How does a small protein grip a surface that offers as much bare backbone as side chain? The site here, near the N-terminus of an acyltransferase from Agathobacter rectalis, is mostly loop, with a run of glycines, a short strand, several isoleucines and a tryptophan. A binder has to reconcile the hydrogen-bonding needs of that backbone with the shapes of the nonpolar groups around it. All structures and binding outcomes described here come from computer prediction, not from measurement.

The target sequence is: MKINRHAIIHGGGEIRSPWNVVIGNSVIGVGAILDGRNGIEIEDDVVLATGVWIWTEEHDAEDPYFRVLDKGGKVIIKRHVWIGNRVVILPKITVNEGAVLAASSVVTKDCDSFTMYGGVPAKEIHKRNNQLKYSNVTKGVWPLY

The starting binder sequence is: MDDPRKRTVTFRDLRTGEVSSLTLYDDNALVSAKAIEAFLELIANMLANGFEILRLRLERLRQ

Computed backbone of the complex, before any changes:
Amino acid sequence: MKINRHAIIHGGGEIRSPWNVVIGNSVIGVGAILDGRNGIEIEDDVVLATGVWIWTEEHDAEDPYFRVLDKGGKVIIKRHVWIGNRVVILPKITVNEGAVLAASSVVTKDCDSFTMYGGVPAKEIHKRNNQLKYSNVTKGVWPLY
Amino acid sequence: MDDPRKRTVTFRDLRTGEVSSLTLYDDNALVSAKAIEAFLELIANMLANGFEILRLRLERLRQ
């Protein structure tokens, strides 16, 4: 596991296959499940709120014994993403820079930059202001967990 | 009986006094070098970021 020296990782959670998990200068909120079996990369300035689940392995629902048959894949969370409480992210998902995932969403497809998503399955709610300014005030000043 | 693939750290957040735990899980290897290194790296990160380690739980039976 590669962890940025300033990353904040709160408890109550679990990390599977931790050697496949890379965490930038970001905040991992309480109760997170990080399934690293097929890789997780979390870039800088990301906030996972409480109870976020990231899955990278999936059993094949069309298999009579529900075997793992190439359904899994890496999850990438790019910089300046906010993931709301109890969001679930499925395998093979990229959440692009500045996306926001509303609480209790289930993310089944890639998320566009600076776009807010919500629901089950998550759908675009609206585009964010892409002229956002990121100050030199460091992450961790305002915990969002 | 504890699962030998699990490594748990119990810690206090020195900013709030809150006690919590985090578990690392190794699906494919018992006591592998990379799993141990991941656990030690987590501990080092916590010590650097305002956590106090209270308990480490490794491959042991409950008493």

The binder's second strand pairs through its backbone with the target between Gly12 and Ser17. Its helix lies across the target's Met1, Ile3, Pro18 and Trp19, and the following loop reaches the target's Arg5, His6 and Ile8. Each step makes one substitution in the reference, the best design so far, which at first is the starting binder.

What happens with valine in place of Glu41, a binder helix residue that hydrogen-bonds to the backbone of the target's Lys2? Predicted affinity is about the same, and the reference stands. Valine rests against the target's Ile3, while the binder's Leu24 and Leu42 lose touch with the target's Met1. The gains and losses may simply cancel.

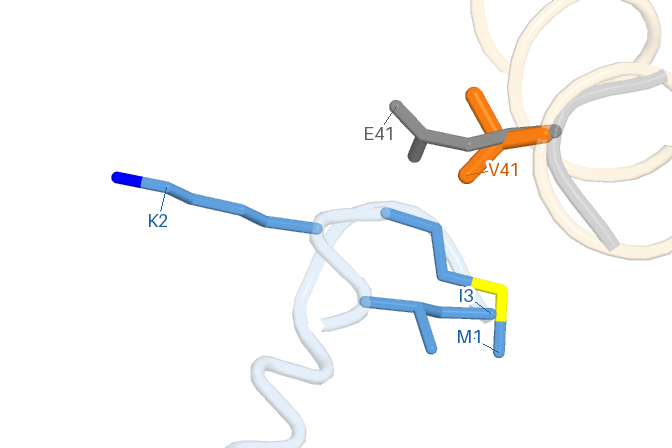
Valine in place of Glu41 is shown with Met1, Lys2 and Ile3, with the old side chain gray, the new one orange and the target's residues blue. Each close-up shows one of several predicted models, with close polar atoms joined by dashes; the description keeps to bonds found in a majority of the models.

How does the binder fare with alanine in place of Glu41, the same partner of the target's Lys2 backbone? This substitution is predicted to boost binding, and Ala41 enters the reference. Alanine only grazes the target's Met1 and Ile3. Since valine also removes the charge without any gain, the benefit may come from alanine's small size and its greater ease in a helix.

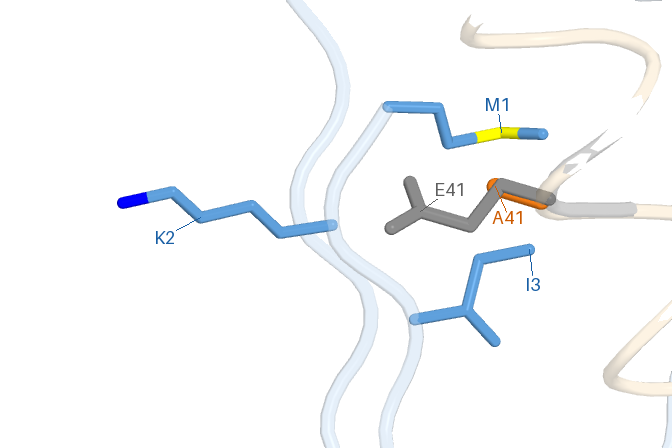
Alanine in place of Glu41 is shown near the target's Met1, Lys2 and Ile3.

What about glutamate in place of Leu42, which sits on the binder's helix against the target's Met1 and Ile3? The variant is strongly disfavored by the calculation and is dropped. The prediction finds no reliable placement for it on the target. A carboxylate among these nonpolar side chains would probably lose its water without finding a polar partner.

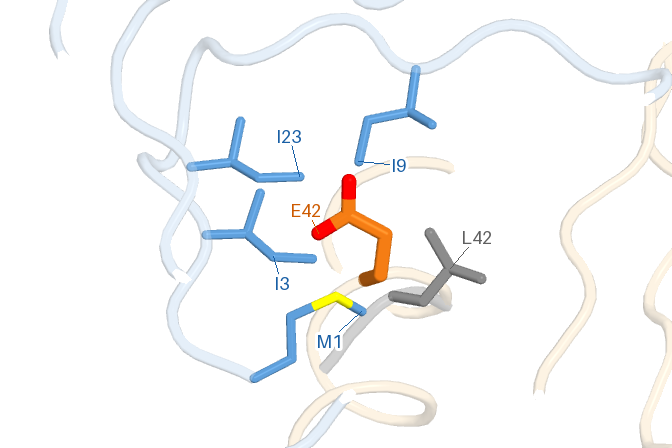
Glutamate in place of Leu42, laid onto the earlier design's pose, is shown with the target's Met1, Ile3, Ile9 and Ile23.

What follows from arginine in place of Lys34, a binder helix residue lying against the target's Trp19? The two designs are roughly level by the score, so lysine stays. Arginine keeps the tryptophan contact. Both side chains are long and positively charged, and they probably serve the ring equally well.

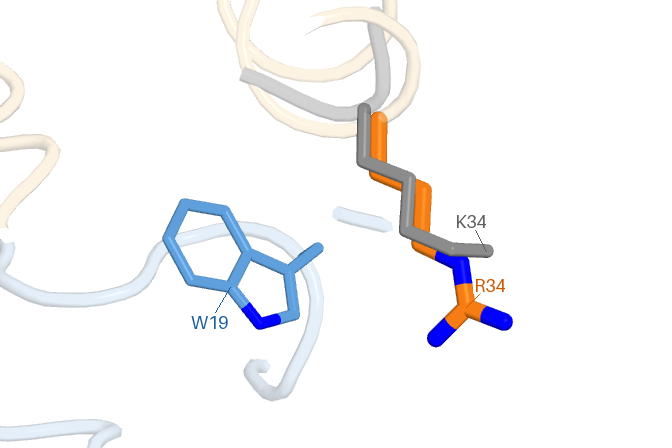
Arginine in place of Lys34 is shown beside the target's Trp19.

How does the design respond to lysine in place of Val31, a binder loop residue that also touches the target's Trp19? Predicted affinity increases, and Lys31 is carried forward. Lysine still meets the tryptophan, the binder's Asn28 now joins it there, and the binder's Asp27 gains a hydrogen bond to the target's Ser17. A flexible chain with a positive tip can suit an aromatic ring, and it may also help the loop settle closer.

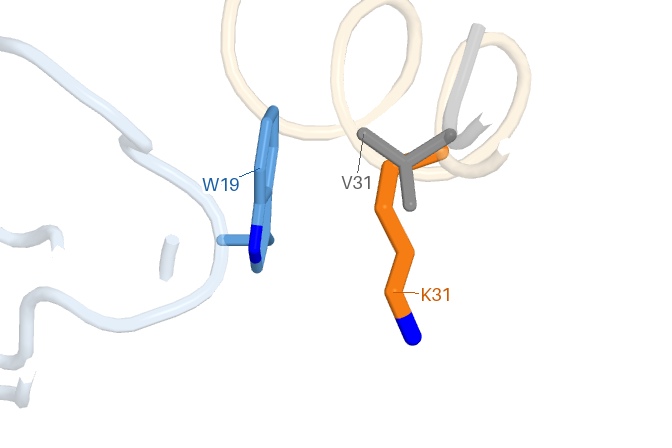
Lysine in place of Val31 is shown beside the target's Trp19.

What is the effect of methionine in place of Ser21, whose backbone, in the binder's second strand, hydrogen-bonds to that of the target's Gly12? Predicted affinity is far lower, and serine is retained. The backbone bond survives, and the binder's Asp27 picks up a contact with the target's Arg37. These contacts do not explain the loss.

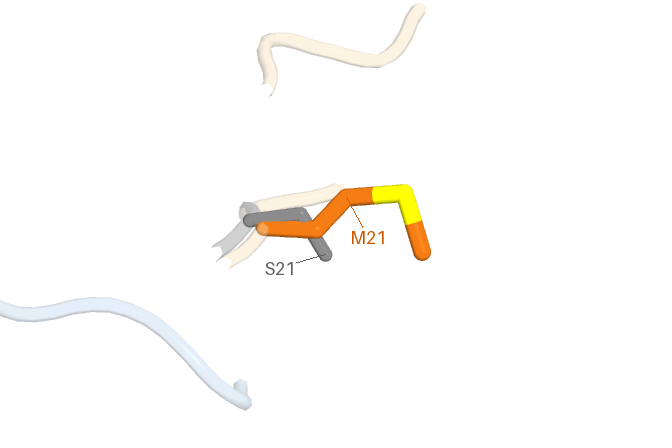
Methionine in place of Ser21 is shown with no target residue close enough to be drawn.

What does the calculation make of proline in place of Leu42, the binder helix residue that in this reference leans on the target's Ile3? The substitution is predicted to diminish binding sharply and is set aside. No dependable bound arrangement emerges. Proline lacks the amide hydrogen a helix needs, and like glutamate it probably cannot supply leucine's nonpolar cover.

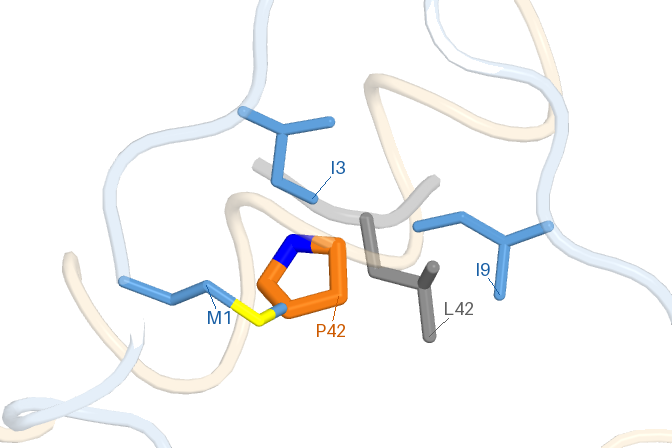
Proline in place of Leu42, laid onto the earlier design's pose, is shown with the target's Met1, Ile3 and Ile9.

What comes of asparagine in place of Asp26, which ends the binder's second strand and touches the target's Trp19? The variant is superior by the score and becomes the reference, now carrying Ala41, Lys31 and Asn26. Asparagine keeps the same contact. With the shape nearly unchanged, the likely explanation is that a neutral amide sits more comfortably than a negative charge beside an electron-rich ring.

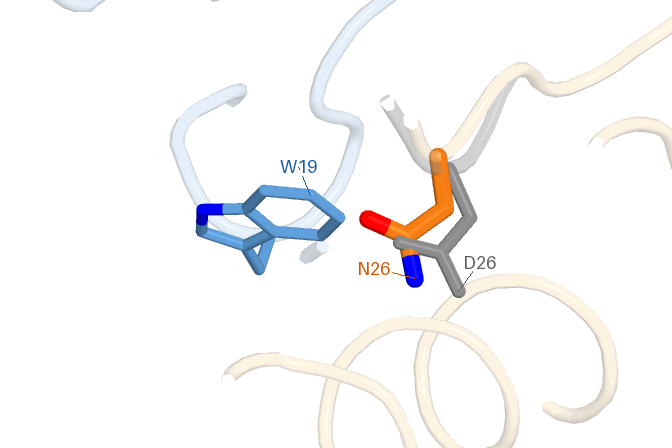
Asparagine in place of Asp26 is shown beside the target's Trp19.

How does isoleucine in place of Leu22 compare, at a binder strand position that lies over the target's Gly13? Predicted affinity hardly moves, and leucine remains. Isoleucine contacts the target's Ile9, His10 and Gly11 instead. The binder's Ser20 gains a hydrogen bond to the target's Gly12 backbone, while its Leu42 loses the target's Met1. The isomers seem to offer different but equivalent fits.

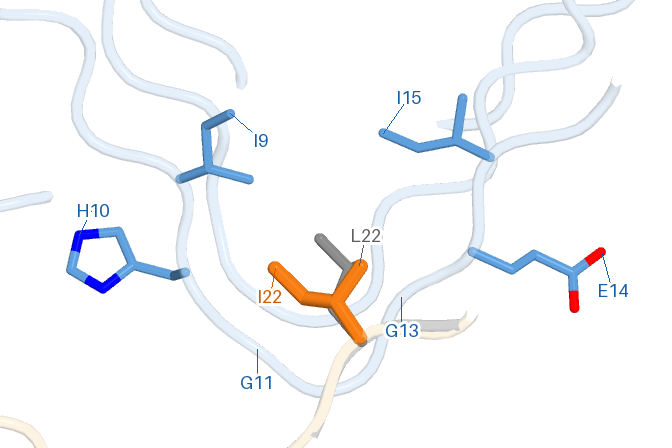
Isoleucine in place of Leu22 is shown with the target's Ile9, His10, Gly11, Gly13, Glu14 and Ile15.

What happens with leucine in place of Met46, a binder helix residue that just brushes the target's Ile9? The calculation has no real preference, so methionine is kept. Leucine is equally distant, although the binder's Leu22 gains contacts with the target's Ile9, His10 and Gly11. Either nonpolar side chain appears adequate at this fringe position.

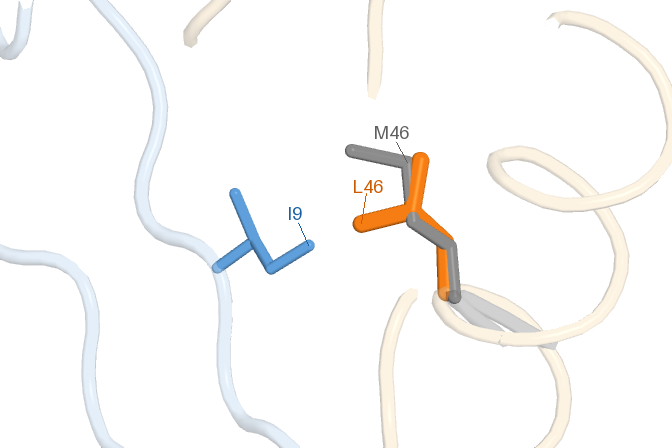
Leucine in place of Met46 is shown near the target's Ile9.

What about lysine in place of Asn49, the binder loop residue that hydrogen-bonds to the target's Arg5 backbone and lies against its His6 and Ile8? Predicted affinity decreases steeply, and asparagine stays. Of those contacts, lysine keeps only His6. The binder's Ser20 also trades its contact with the target's Gly11 for a hydrogen bond to the Gly12 backbone. The short amide probably has a reach and geometry that lysine cannot reproduce.

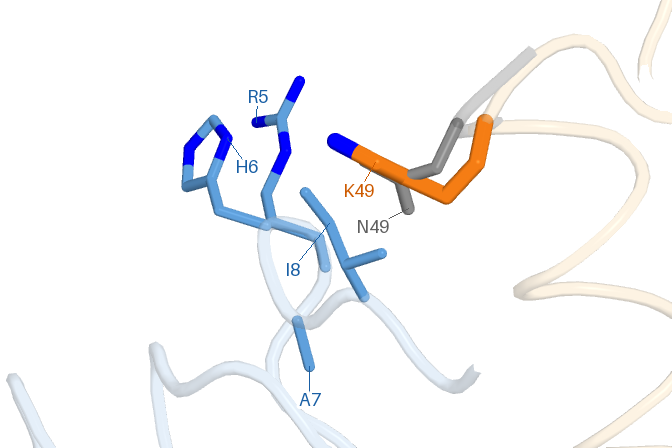
Lysine in place of Asn49 is shown with the target's Arg5, His6, Ala7 and Ile8.

What follows from phenylalanine in place of Tyr25, a binder strand residue that rests on the target's Glu14 and Arg16 and pairs through its backbone with Ile15 and Ser17? Predicted binding is essentially unchanged, and the reference keeps tyrosine. Phenylalanine preserves all these contacts, which suggests that the hydroxyl adds little.

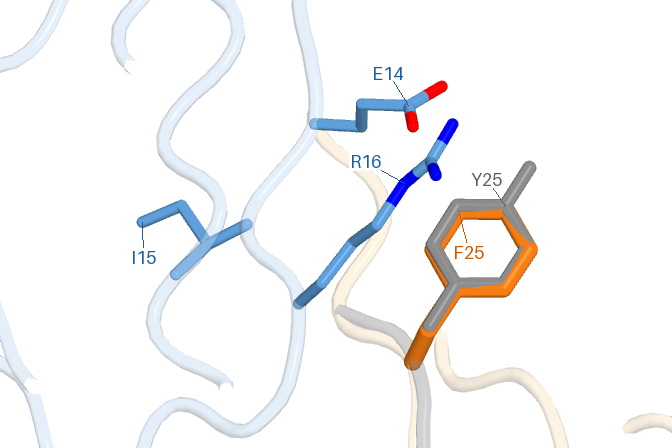
Phenylalanine in place of Tyr25 is shown with the target's Glu14, Ile15 and Arg16.

How does the binder fare with tyrosine in place of Lys31, its loop residue against the target's Trp19? The variant is far inferior by the score and is not kept. Tyrosine still touches the tryptophan, so the contacts alone do not account for the drop. The lost positive charge may matter, and a rigid ring may be awkward in this loop.

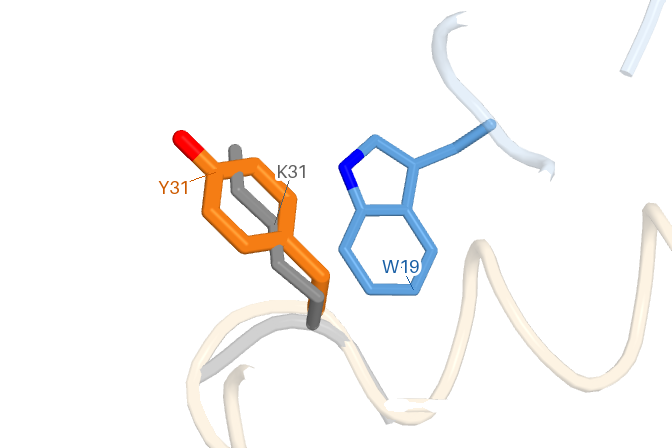
Tyrosine in place of Lys31 is shown beside the target's Trp19.

What is the effect of methionine in place of Ala35, another binder helix residue facing the target's Trp19? Predicted affinity stays about level, and alanine remains. Methionine reaches the target's Pro18 as well as Trp19. There seems to be room for it, but the added contact may only repay the cost of ordering a flexible chain.

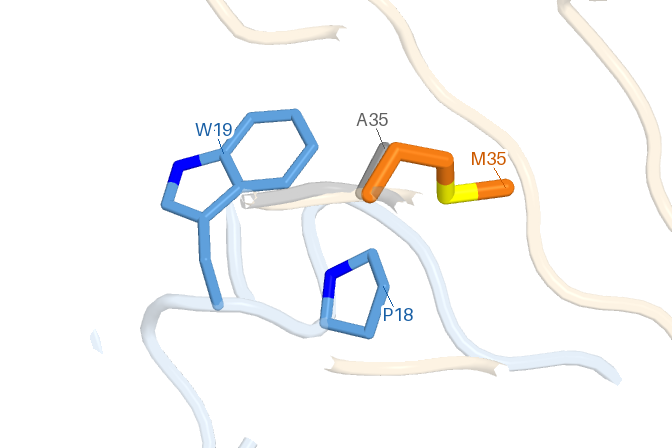
Methionine in place of Ala35 is shown with the target's Pro18 and Trp19.

What comes of methionine in place of Asn45, the binder helix residue that touches the target's Ile3 and hydrogen-bonds to the backbone of its Asn4 and Ala7? The calculation heavily disfavors it, and the reference is unchanged. Where the variant would sit on the target becomes uncertain. Methionine cannot replace the amide's hydrogen bonds, which probably help to fix this end of the helix.

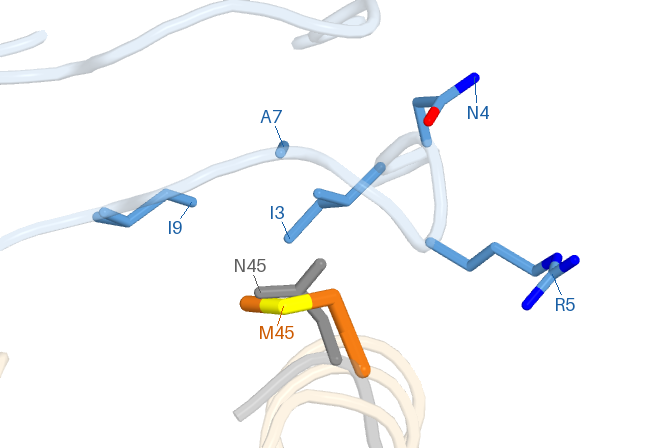
Methionine in place of Asn45 is shown with the target's Ile3, Asn4, Arg5, Ala7 and Ile9.

How does the design respond to phenylalanine in place of Ala38, where the binder's helix meets the target's Met1 and Pro18? Predicted affinity is lower, so alanine is retained. The ring contacts the target's Ile3, Ile15 and Pro18, but not Met1. The binder's Leu24 also loses the target's Pro18, and its Leu42 loses Met1. The bulky ring appears to make its own contacts by displacing those of its neighbors.

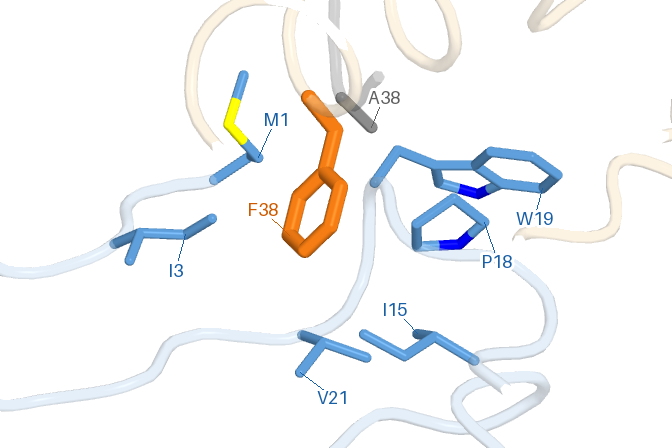
Phenylalanine in place of Ala38 is shown with the target's Met1, Ile3, Ile15, Pro18, Trp19 and Val21.

What does the calculation make of asparagine in place of Asp13, a residue of the binder's first strand that only skims the target's His10? This substitution is predicted to diminish binding greatly and is discarded. The faint contact persists, and the binder's Ser20 gains a hydrogen bond to the target's Gly12 backbone. Neither explains the result, though the carboxylate may help to hold the binder's own fold.

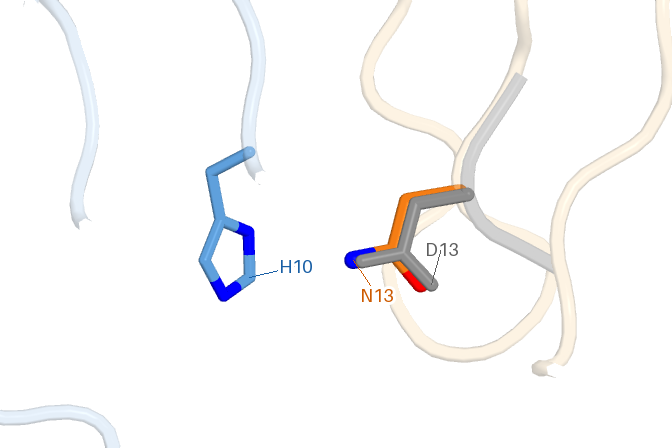
Asparagine in place of Asp13 is shown near the target's His10.

What happens with leucine in place of Lys31, again at the binder's loop contact with the target's Trp19? The variant is inferior by the score, though less so than with tyrosine, and lysine stays. Leucine also touches the ring. Valine, tyrosine and leucine all make this contact and all trail lysine, which suggests that its charge or flexibility matters more than nonpolar surface.

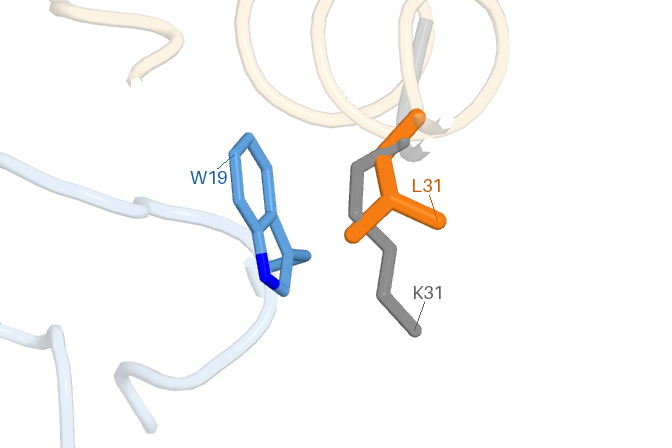
Leucine in place of Lys31 is shown beside the target's Trp19.

What about tyrosine in place of Arg15, a binder loop residue in glancing contact with the target's Ile8? The designs are about even by the score, and arginine is kept. Tyrosine makes no lasting contact with the target, so this position probably contributes little to the interface.

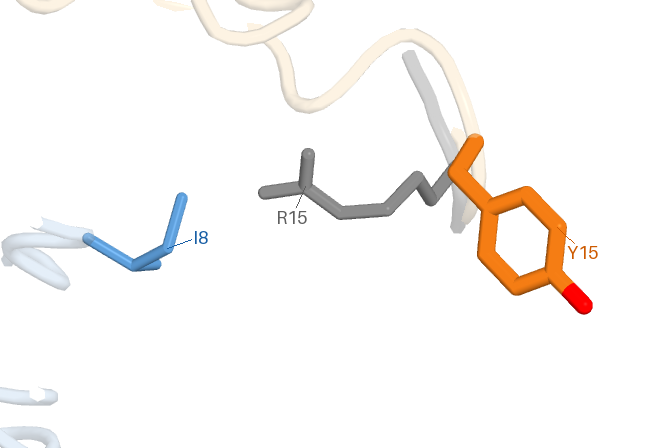
Tyrosine in place of Arg15 is shown near the target's Ile8.

The best design overall has alanine in place of Glu41, lysine in place of Val31 and asparagine in place of Asp26. It is far superior to the starting binder by the score, and its interface is predicted with confidence.

Its sequence is: MDDPRKRTVTFRDLRTGEVSSLTLYNDNALKSAKAIEAFLALIANMLANGFEILRLRLERLRQ

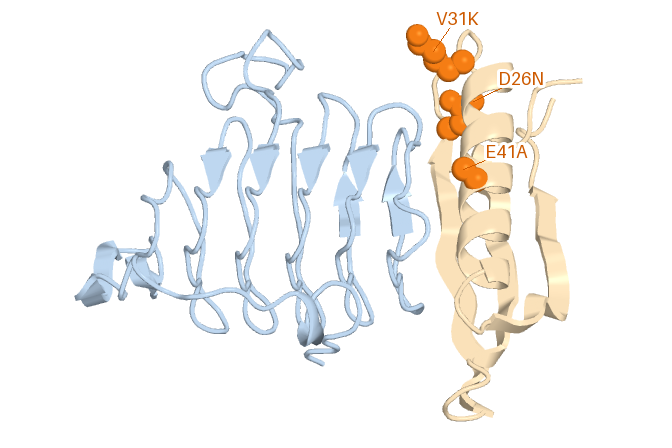
The final complex is shown with the target pale blue, the binder pale orange and the side chains that differ from the start as orange spheres.

What, then, does this target want from a binder? The predictions favor a strand, binder residues 21 to 25, that pairs with the target's backbone from Gly12 to Ser17. Leucine or isoleucine serves at binder position 22, and tyrosine or phenylalanine at 25. Along the helix, they favor nonpolar Leu42 against the target's Met1 and Ile3, flanked by small alanines at 38 and 41. Beyond these, the amides of the binder's Asn45 and Asn49 suit the exposed backbone of the target's Asn4, Arg5 and Ala7. Around the target's Trp19, the calculation prefers neutral asparagine at binder position 26 and lysine at 31, and accepts lysine or arginine at 34 and alanine or methionine at 35.

The predictions argue against glutamate or proline at binder position 42, a large ring at 38, nonpolar or aromatic residues at 31, and giving up the amides at 45 and 49. They also favor leaving the binder's Ser21 and Asp13 alone, for reasons the contacts do not reveal. Extra contact is not enough to raise predicted affinity here, and the favored substitutions are modest adjustments of size and charge around an interface that is already in place.